Scientist: The target is the ferredoxin subunit of naphthalene 1,2-dioxygenase from Pseudomonadota.

Target sequence: MTTNWIDAAAQDDVPQDDVIGLAIAGRDIALYGVDGEVFATDNICTHGHARLCDGFLDGHEIECPLHQGKFDVRSGQPTCAPVTEALRSYPVKIVGGRVWLAFD

Starting nanobody: QLQLVETGGGLVKPGGSLRLSCVVSGFFRYIRFLAWVRQAPGKELEWVSSIDLEEDETYYEDSVKGRFTISTDNAKNTLYLQMSSLKPEDTAVYYCARAKIPRGRYKYWGQGTQVTVSS

Structure prediction before any mutation:
């Protein structure tokens, strides 16, 4: 089984201490910049259909804009009610000033 | 990184017009809401206007509605505020900001541009 890395975004486009949303390979993805690192999850909150790129990032916790549930961006795990279901998180690597994501 | 740089402020007589610009470097194409916010001397920050770049909707504080127009030029990564019928009460430092909702929850700010309306 071969990991397929997809070129997602310029590293310079990922904000520090904030989140952006993008469509890549048919998926709605959130990219987070935290402490010089980049993390990636699904962009749609598991509790409601709000986009996490419209939410508020504090450290490694992303707050959903609709019901203020929170997730750890490193793992996708819920950290604050009302969310109970994890986001899918994706491996990230930075090569040549570009953010690459692995799906599957 | 994201940078927001406001220009176009200055001194203008009451009834005059001014166009503010905010050049956004970095991730402009990923931004949903951009806003203008102002701070008059000795006063708290006041929201002025916002634009929703996904739904193409604009919002204005009541006191500027009909006098100010917010717009963007996406090819230039630039947010504008066209101000007309300016009043002394419009005197403030004007900031552009990335907003997370139409009115509030600002994440990034420019350094501001001074607008002075004096009789």
């Amino acid at each position: 089984m071969t990991t397929n890395w997809i070129d997602a975004a310029a590293q310079d486009d990922v904000p520090q201490d904030d989140v952006i949303g993008l469509a890549i390979a048919g998926r709605d993805i959130a990219l987070y910049g935290v402490d010089g690192e980049v993390f990636a999850t699904d962009n749609i909150c598991t509790h409601g259909h709000a986009r996490l790129c419209d939410g508020f990032l504090d450290g490694h916790e992303i707050e959903c804009p609709l019901h203020q549930g929170k997730f750890d961006v490193r793992s996708g795990q819920p950290t604050c009610a009302p969310v109970t279901e994890a986001l899918r998180s994706y491996p990230v690597k930075i090569v040549g000033g570009r953010v690459w994501l692995a799906f599957d | 990184q994201l940078q927001l740089v406001e220009t176009g402020g200055g001194l203008v007589k009451p009834g005059g017009s001014l166009r503010l610009s905010c050049v956004v470097s970095g991730f402009f194409r990923y931004i949903r809401f951009l806003a203008w916010v102002r701070q008059a001397p000795g006063k708290e920050l006041e929201w002025v206007s916002s634009i929703d770049l996904e739904e193409d909707e604009t919002y204005y504080e009541d006191s500027v509605k009909g006098r100010f127009t917010i717009s963007t030029d996406n090819a230039k990564n630039t947010l504008y505020l066209q101000m007309s019928s300016l009043k002394p009460e419009d005197t403030a430092v004007y900031y552009c900001a990335r907003a997370k909702i139409p009115r509030g929850r600002y994440k990034y700010w420019g350094q501001g541009t001074q607008v002075t309306v004096s009789s």

Every structure and effect on binding here is computed from a model's assessment of the interface, not measured.

Numbering each chain sequentially, what does E54Y do in the binder's CDR2?

Colleague: Predicted binding is weaker. Binder E54 forms a salt bridge with target R51, and with tyrosine there the model cannot place the binder reliably. Losing the charge pair may contribute, as may the bulky ring. The starting design remains our reference.

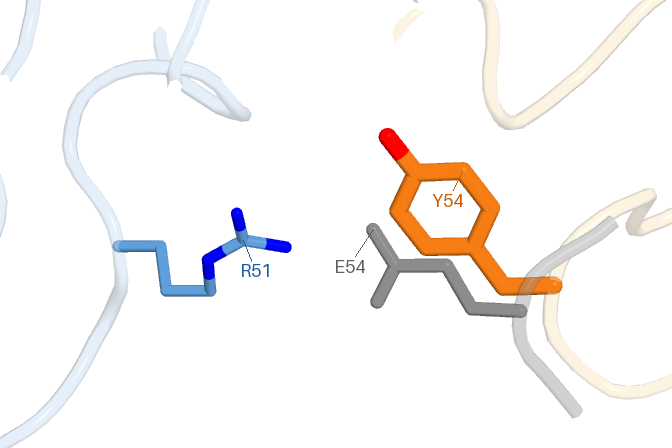
E54Y beside target R51, with the old side chain gray, the new one orange and target residues blue. Throughout, dashed lines are the polar contacts of just the one model drawn; the text counts only contacts that most of the models share.

Scientist: What about F27I+E54D+I101L, one swap in each CDR?

Colleague: The combination is predicted to be beneficial and becomes the reference. Binder I27 still rests against target D13 and P15, but gives up phenylalanine's contact with I20. The shorter acid at binder 54 keeps the bridge to target R51, and neither residue at 101 makes a lasting contact. No single swap can take the credit.

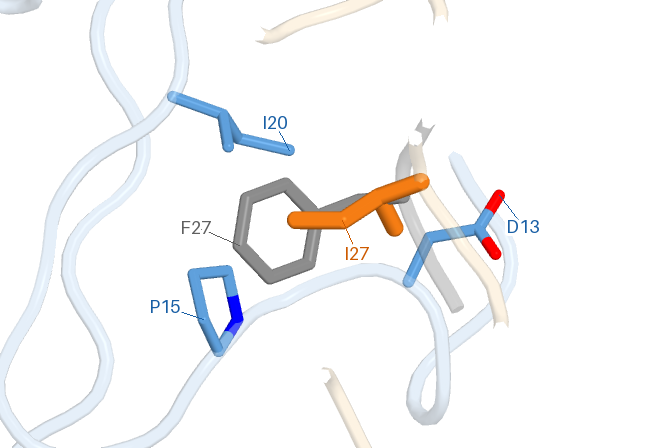
F27I with target D13, P15 and I20.

Scientist: How does G104L in CDR3 fare?

Colleague: Predicted binding is much weaker, so glycine stays. Binder G104 has no consistent contact with the target, yet the leucine variant lacks a dependable binding position. Glycine allows backbone shapes that other residues disfavor, which might matter to the loop in this sequence.

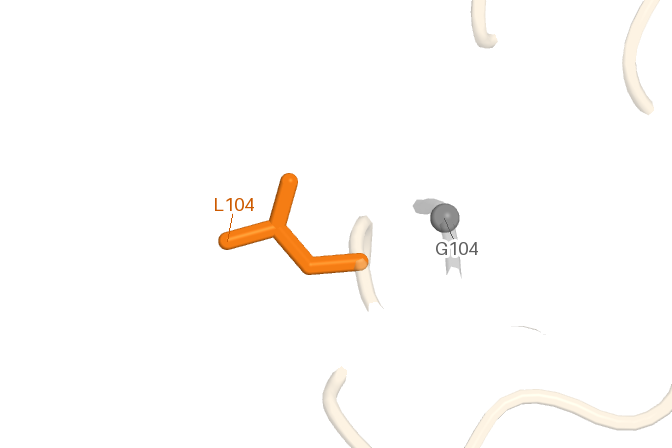
G104L, with no target residue near enough to draw.

Scientist: And its neighbor, R105Y?

Colleague: That is predicted to be strongly deleterious. Binder R105 lies against target F56 and forms a salt bridge with E63. Tyrosine offers a ring but no positive charge, and the modelled complex becomes too uncertain to read new contacts from.

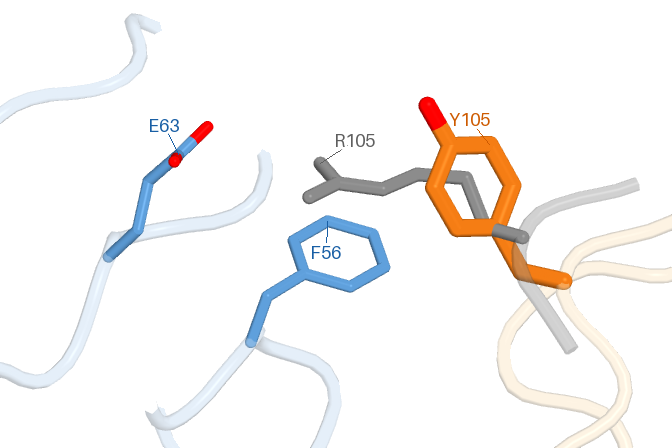
R105Y with target F56 and E63.

Scientist: What happens with F33L in CDR1?

Colleague: Predicted binding is stronger, and the swap is carried forward. Neither phenylalanine nor leucine steadily touches the target, so the contacts don't explain the gain. A smaller side chain might let the binder's loops settle differently.

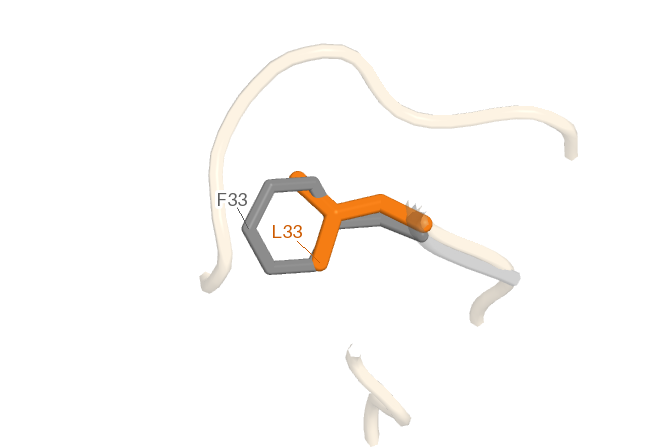
F33L, with no target residue within drawing range.

Scientist: Back in CDR3, what does R105N do?

Colleague: It weakens predicted binding sharply and is dropped. Asparagine is short and neutral, a poor substitute for an arginine that reaches along target F56 and pairs with E63. The model finds no convincing arrangement for this complex.

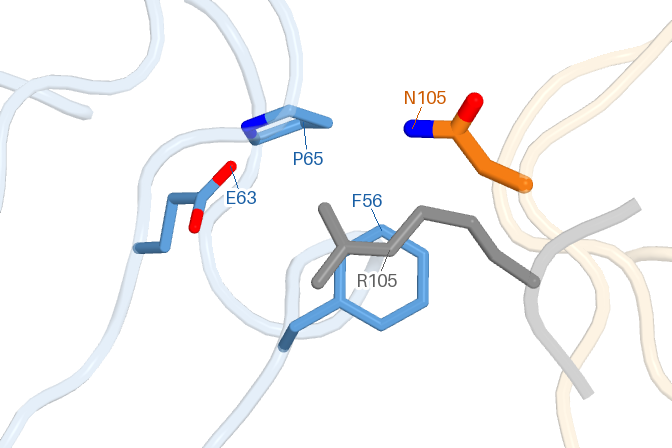
R105N with target F56, E63 and P65.

Scientist: And R105Y, now that the reference has L33?

Colleague: It is again predicted to be deleterious, though less severely. Tyrosine keeps the packing on target F56 but loses the bridge to E63. Binder K100 gains packing on target F56 and loses it on G55, binder Y108 meets target P15, and binder K107 loses its packing and salt bridge with target D17. Binder D54 also comes near the like charge of target D54. The effect seems to spread across the interface, and arginine stays.

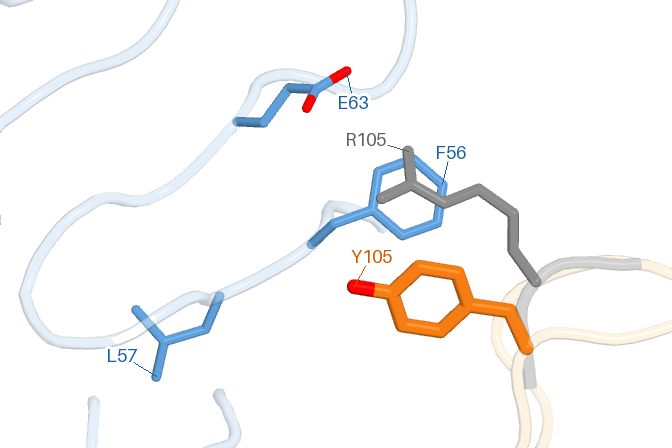
R105Y with target F56, L57 and E63.

Scientist: What does G104L give on this same reference?

Colleague: This time predicted binding is stronger, making it the new reference. L104 itself has no stable target contact, but its neighbors shift. Binder L101 gains a backbone-to-backbone hydrogen bond with target D54, while binder P102 and K100 settle against target P65 and F56, respectively. That apparently outweighs losing K100's hydrogen bond to target G55 and K107's bridge to target D17. Only F33L separates this from the earlier G104L variant, so the swap's effect depends on its background.

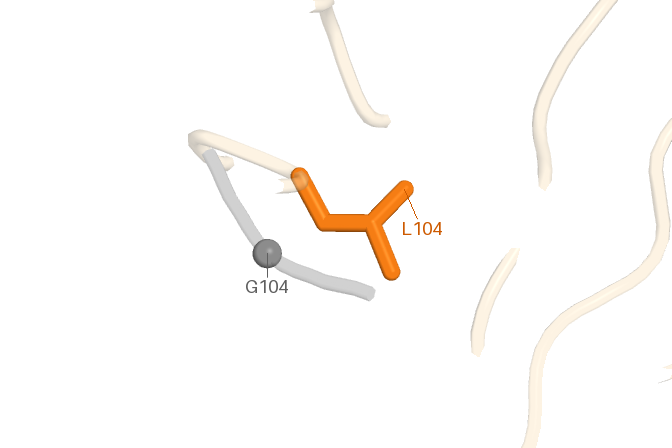
G104L, with no target residue close enough to show.

Scientist: How about D54I in the binder's CDR2?

Colleague: It is predicted to be neutral, and the reference keeps aspartate. The salt bridge with target R51 gives way to a glancing contact. The bridge therefore looks dispensable here, which suggests that lost charge alone may not explain E54Y.

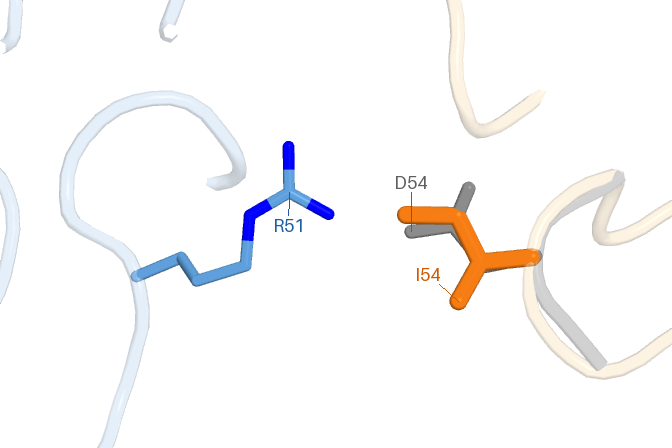
Binder D54I with target R51.

Scientist: What comes of Y106L in CDR3?

Colleague: Predicted binding improves, and L106 joins the reference. Both tyrosine and leucine only brush target F56, so the contacts offer no clear reason.

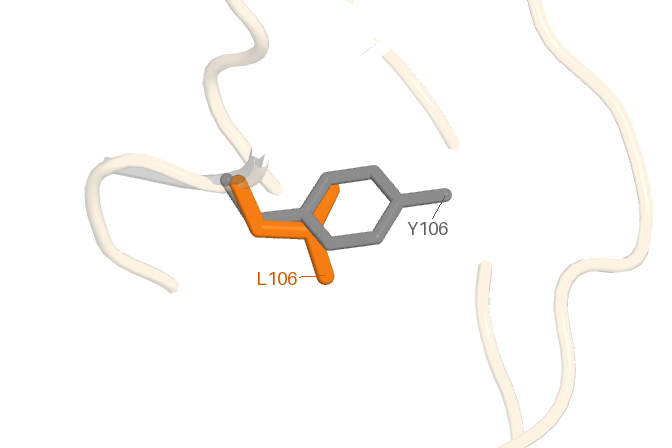
Y106L, with no target residue near enough to draw.

Scientist: And Y108K, at the end of that loop?

Colleague: The swap is predicted to be beneficial and is kept. Binder Y108 packs against target D18 and hydrogen-bonds to it, whereas lysine finds no lasting partner. Meanwhile, Q1 in the binder's framework gains hydrogen bonds to the backbone of target D12 and V14. Removing the ring may let the binder's N-terminus settle closer, and extra positive charge may suit this acidic surface.

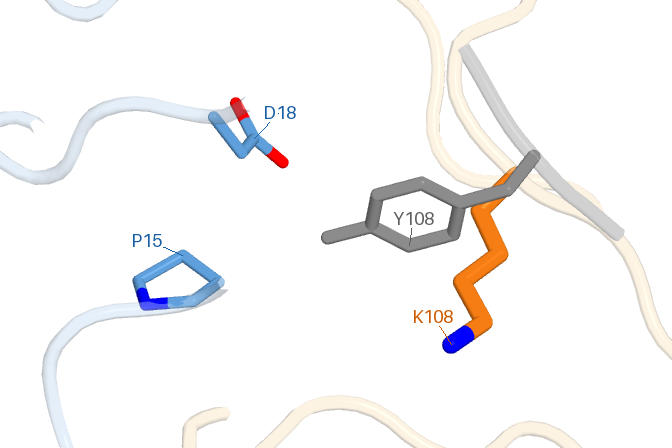
Y108K with target P15 and D18.

Scientist: What about R32I+R98Q+L106H, across CDR1 and CDR3?

Colleague: Predicted binding is far weaker, and none is kept. The salt bridges from binder R32 to target D54 and from binder R98 to target D18 disappear. I32 only grazes target I20 and R51, Q98 retains the hydrogen bond to target V19's backbone, and H106 has no regular contact. Binder Y30 and I31 pick up contacts with target A9 and G21, but binder Q1 and I27 lose some of theirs. The missing bridges are a plausible cause, though the swaps aren't separated.

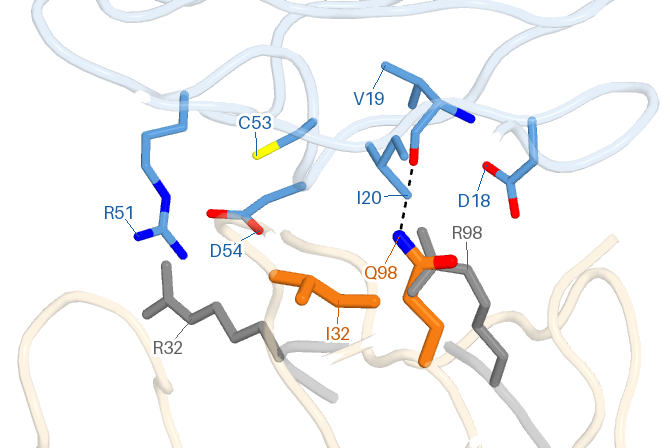
R98Q and R32I with target D18, V19, I20, R51, C53 and D54.

Scientist: How does D54W+P102L+K107N turn out, in CDR2 and CDR3?

Colleague: It is predicted to be highly deleterious, and no trustworthy complex emerges. In the reference, binder D54 pairs with target R51, and binder P102 sits against target P65 and Q68. Binder K107 bridges to target D17, hydrogen-bonds to the backbone of D17 and L57, and lies along D17, D18 and F56. Asparagine probably cannot cover all that, but the other swaps could also contribute.

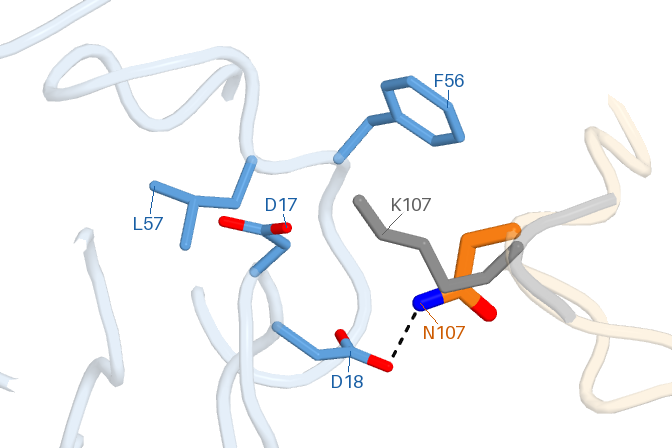
K107N with target D17, D18, F56 and L57.

Scientist: What does K100G do in CDR3?

Colleague: Predicted binding is weaker. Binder K100 forms a salt bridge with target D18, hydrogen-bonds to the backbone of C53 and G55, and packs against G55 and F56. Glycine merely skims target D54 and F56. Binder K107 takes up bonds to target D18 and G55, but releases the backbone of D17 and L57. One lysine apparently cannot do the work of both, and K100 stays.

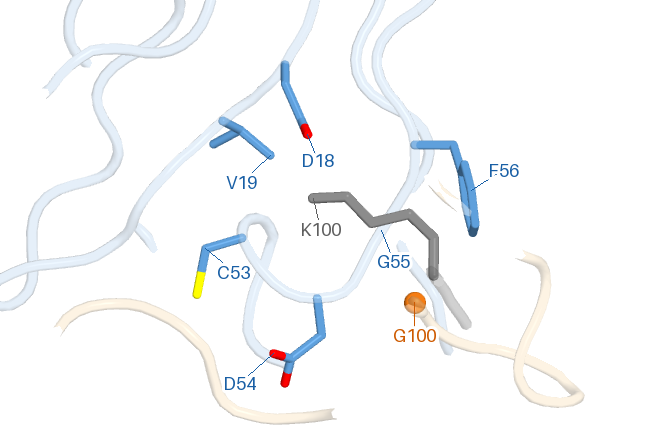
K100G with target D18, V19, C53, D54, G55 and F56.

Scientist: And the charge reversal R32E in CDR1?

Colleague: Predicted binding falls steeply. Binder R32 pairs with target D54 while sitting near the positive target R51. Glutamate inverts that, pairing with R51 while sitting near the negative D54. The trade looks even, but the site is rich in acids, which may be why arginine suits it better.

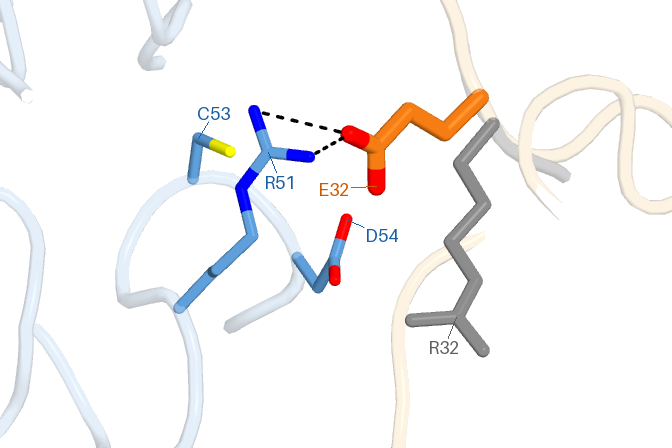
R32E with target R51, C53 and D54.

Scientist: How does R105Y fare on the present reference?

Colleague: It is predicted to be strongly deleterious. Both side chains lie against target F56, and arginine has no bridge to E63 in this reference, so that bridge cannot be the whole explanation. Binder L101 gains contact with target F56 but loses its backbone bond to target D54, while binder K100 and P102 lose packing on target G55 and P65. Arginine may help hold CDR3 in place.

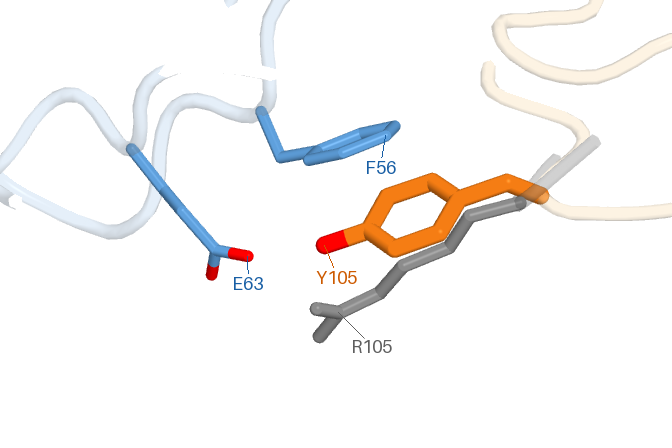
R105Y beside target F56 and E63.

Scientist: What about G26E in CDR1?

Colleague: Predicted binding is essentially unchanged, so the reference stands. Glycine makes marginal contact with target D13, and glutamate makes no persistent one. Binder R98 gains packing on target D18, with no evident net benefit.

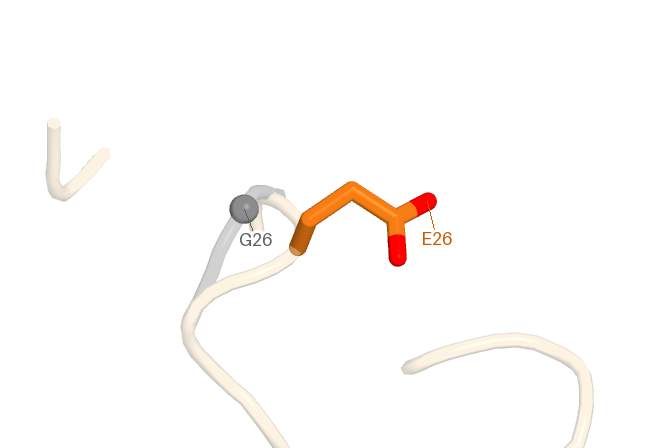
G26E, with no target residue within drawing range.

Scientist: And K107H in CDR3?

Colleague: That is predicted to be deleterious. Histidine touches target D18 and hydrogen-bonds to it, but loses lysine's bridge to D17, its bonds to the backbone of D17 and L57, and its packing on F56. A shorter, mostly neutral ring seems unable to replace a long, charged chain, so lysine stays.

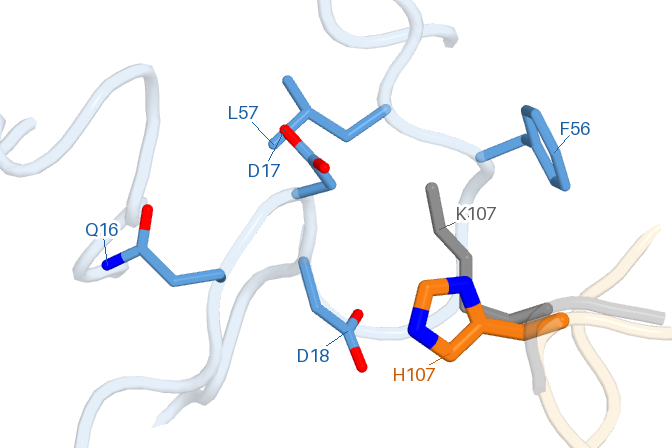
K107H with target Q16, D17, D18, F56 and L57.

Scientist: What does G26L+P102T+K107D do, in CDR1 and CDR3?

Colleague: Predicted binding is much weaker. Binder L26 gains packing on target P15, but T102 hardly reaches target P65 and Q68. Binder D107 still meets target F56, yet loses lysine's polar bonds and puts a negative charge beside target D18. Binder Q1 trades its bonds to the backbone of target D12, V14 and Q16 for a hydrogen bond to D17. The charge reversal is a likely contributor, though it isn't isolated.

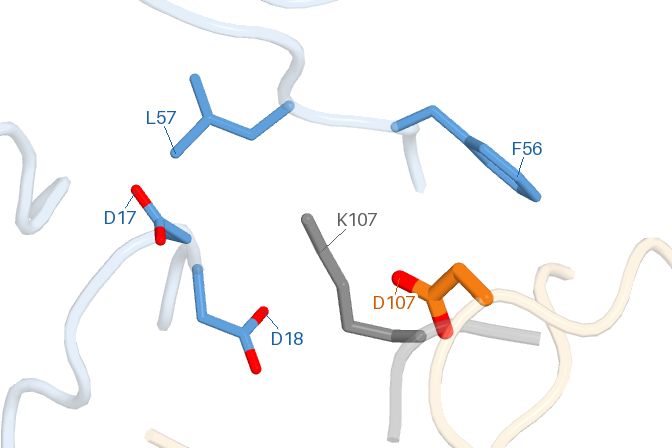
K107D with target D17, D18, F56 and L57.

Scientist: Which design is best overall?

Colleague: The reference carrying F27I+F33L+E54D+I101L+G104L+Y106L+Y108K. Its predicted binding is far stronger than the starting design's, and its interface is modelled with confidence.

Final sequence: QLQLVETGGGLVKPGGSLRLSCVVSGIFRYIRLLAWVRQAPGKELEWVSSIDLDEDETYYEDSVKGRFTISTDNAKNTLYLQMSSLKPEDTAVYYCARAKLPRLRLKKWGQGTQVTVSS

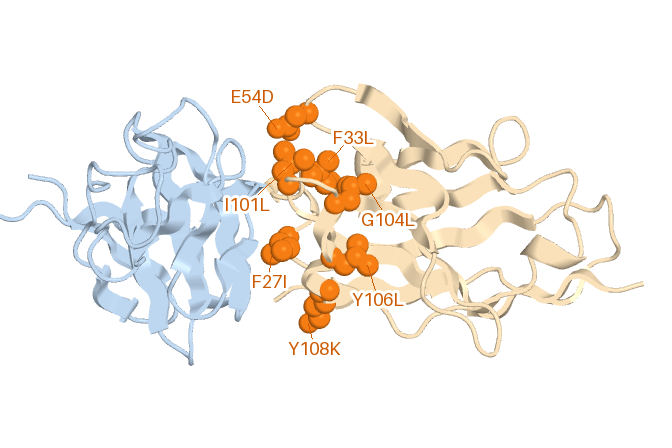
The final complex, with the target pale blue, the binder pale orange and side chains that differ from the start as orange spheres.

Scientist: So what does this target want from a binder?

Colleague: The predictions favor long, positive side chains facing its acids: binder R29 at target D13, R32 at target D54, R98 and K100 at target D18, and K107 at target D17. Those lysines also bond to the target's backbone and lie against its F56, as binder R105 lies against that ring too. Single swaps support keeping R32, K100, R105 and K107, while the case for R29 and R98 rests mainly on contacts.

Around them, binder I27 and Y30 supply nonpolar packing on the target's D13, P15 and I20 patch, binder P102 meets target P65 and Q68, and binder Q1 and L101 hydrogen-bond to the target's backbone. Leucine is favored at binder 33, 104 and 106 despite little direct contact, at 104 only once L33 is present, and lysine is preferred to tyrosine at 108. Binder 54 accepts aspartate or isoleucine.

The predictions argue against tyrosine at binder 54, an acid at 32 and probably at 107, and shorter or neutral replacements for K100, R105 and K107, even an aromatic one that preserves the packing on target F56.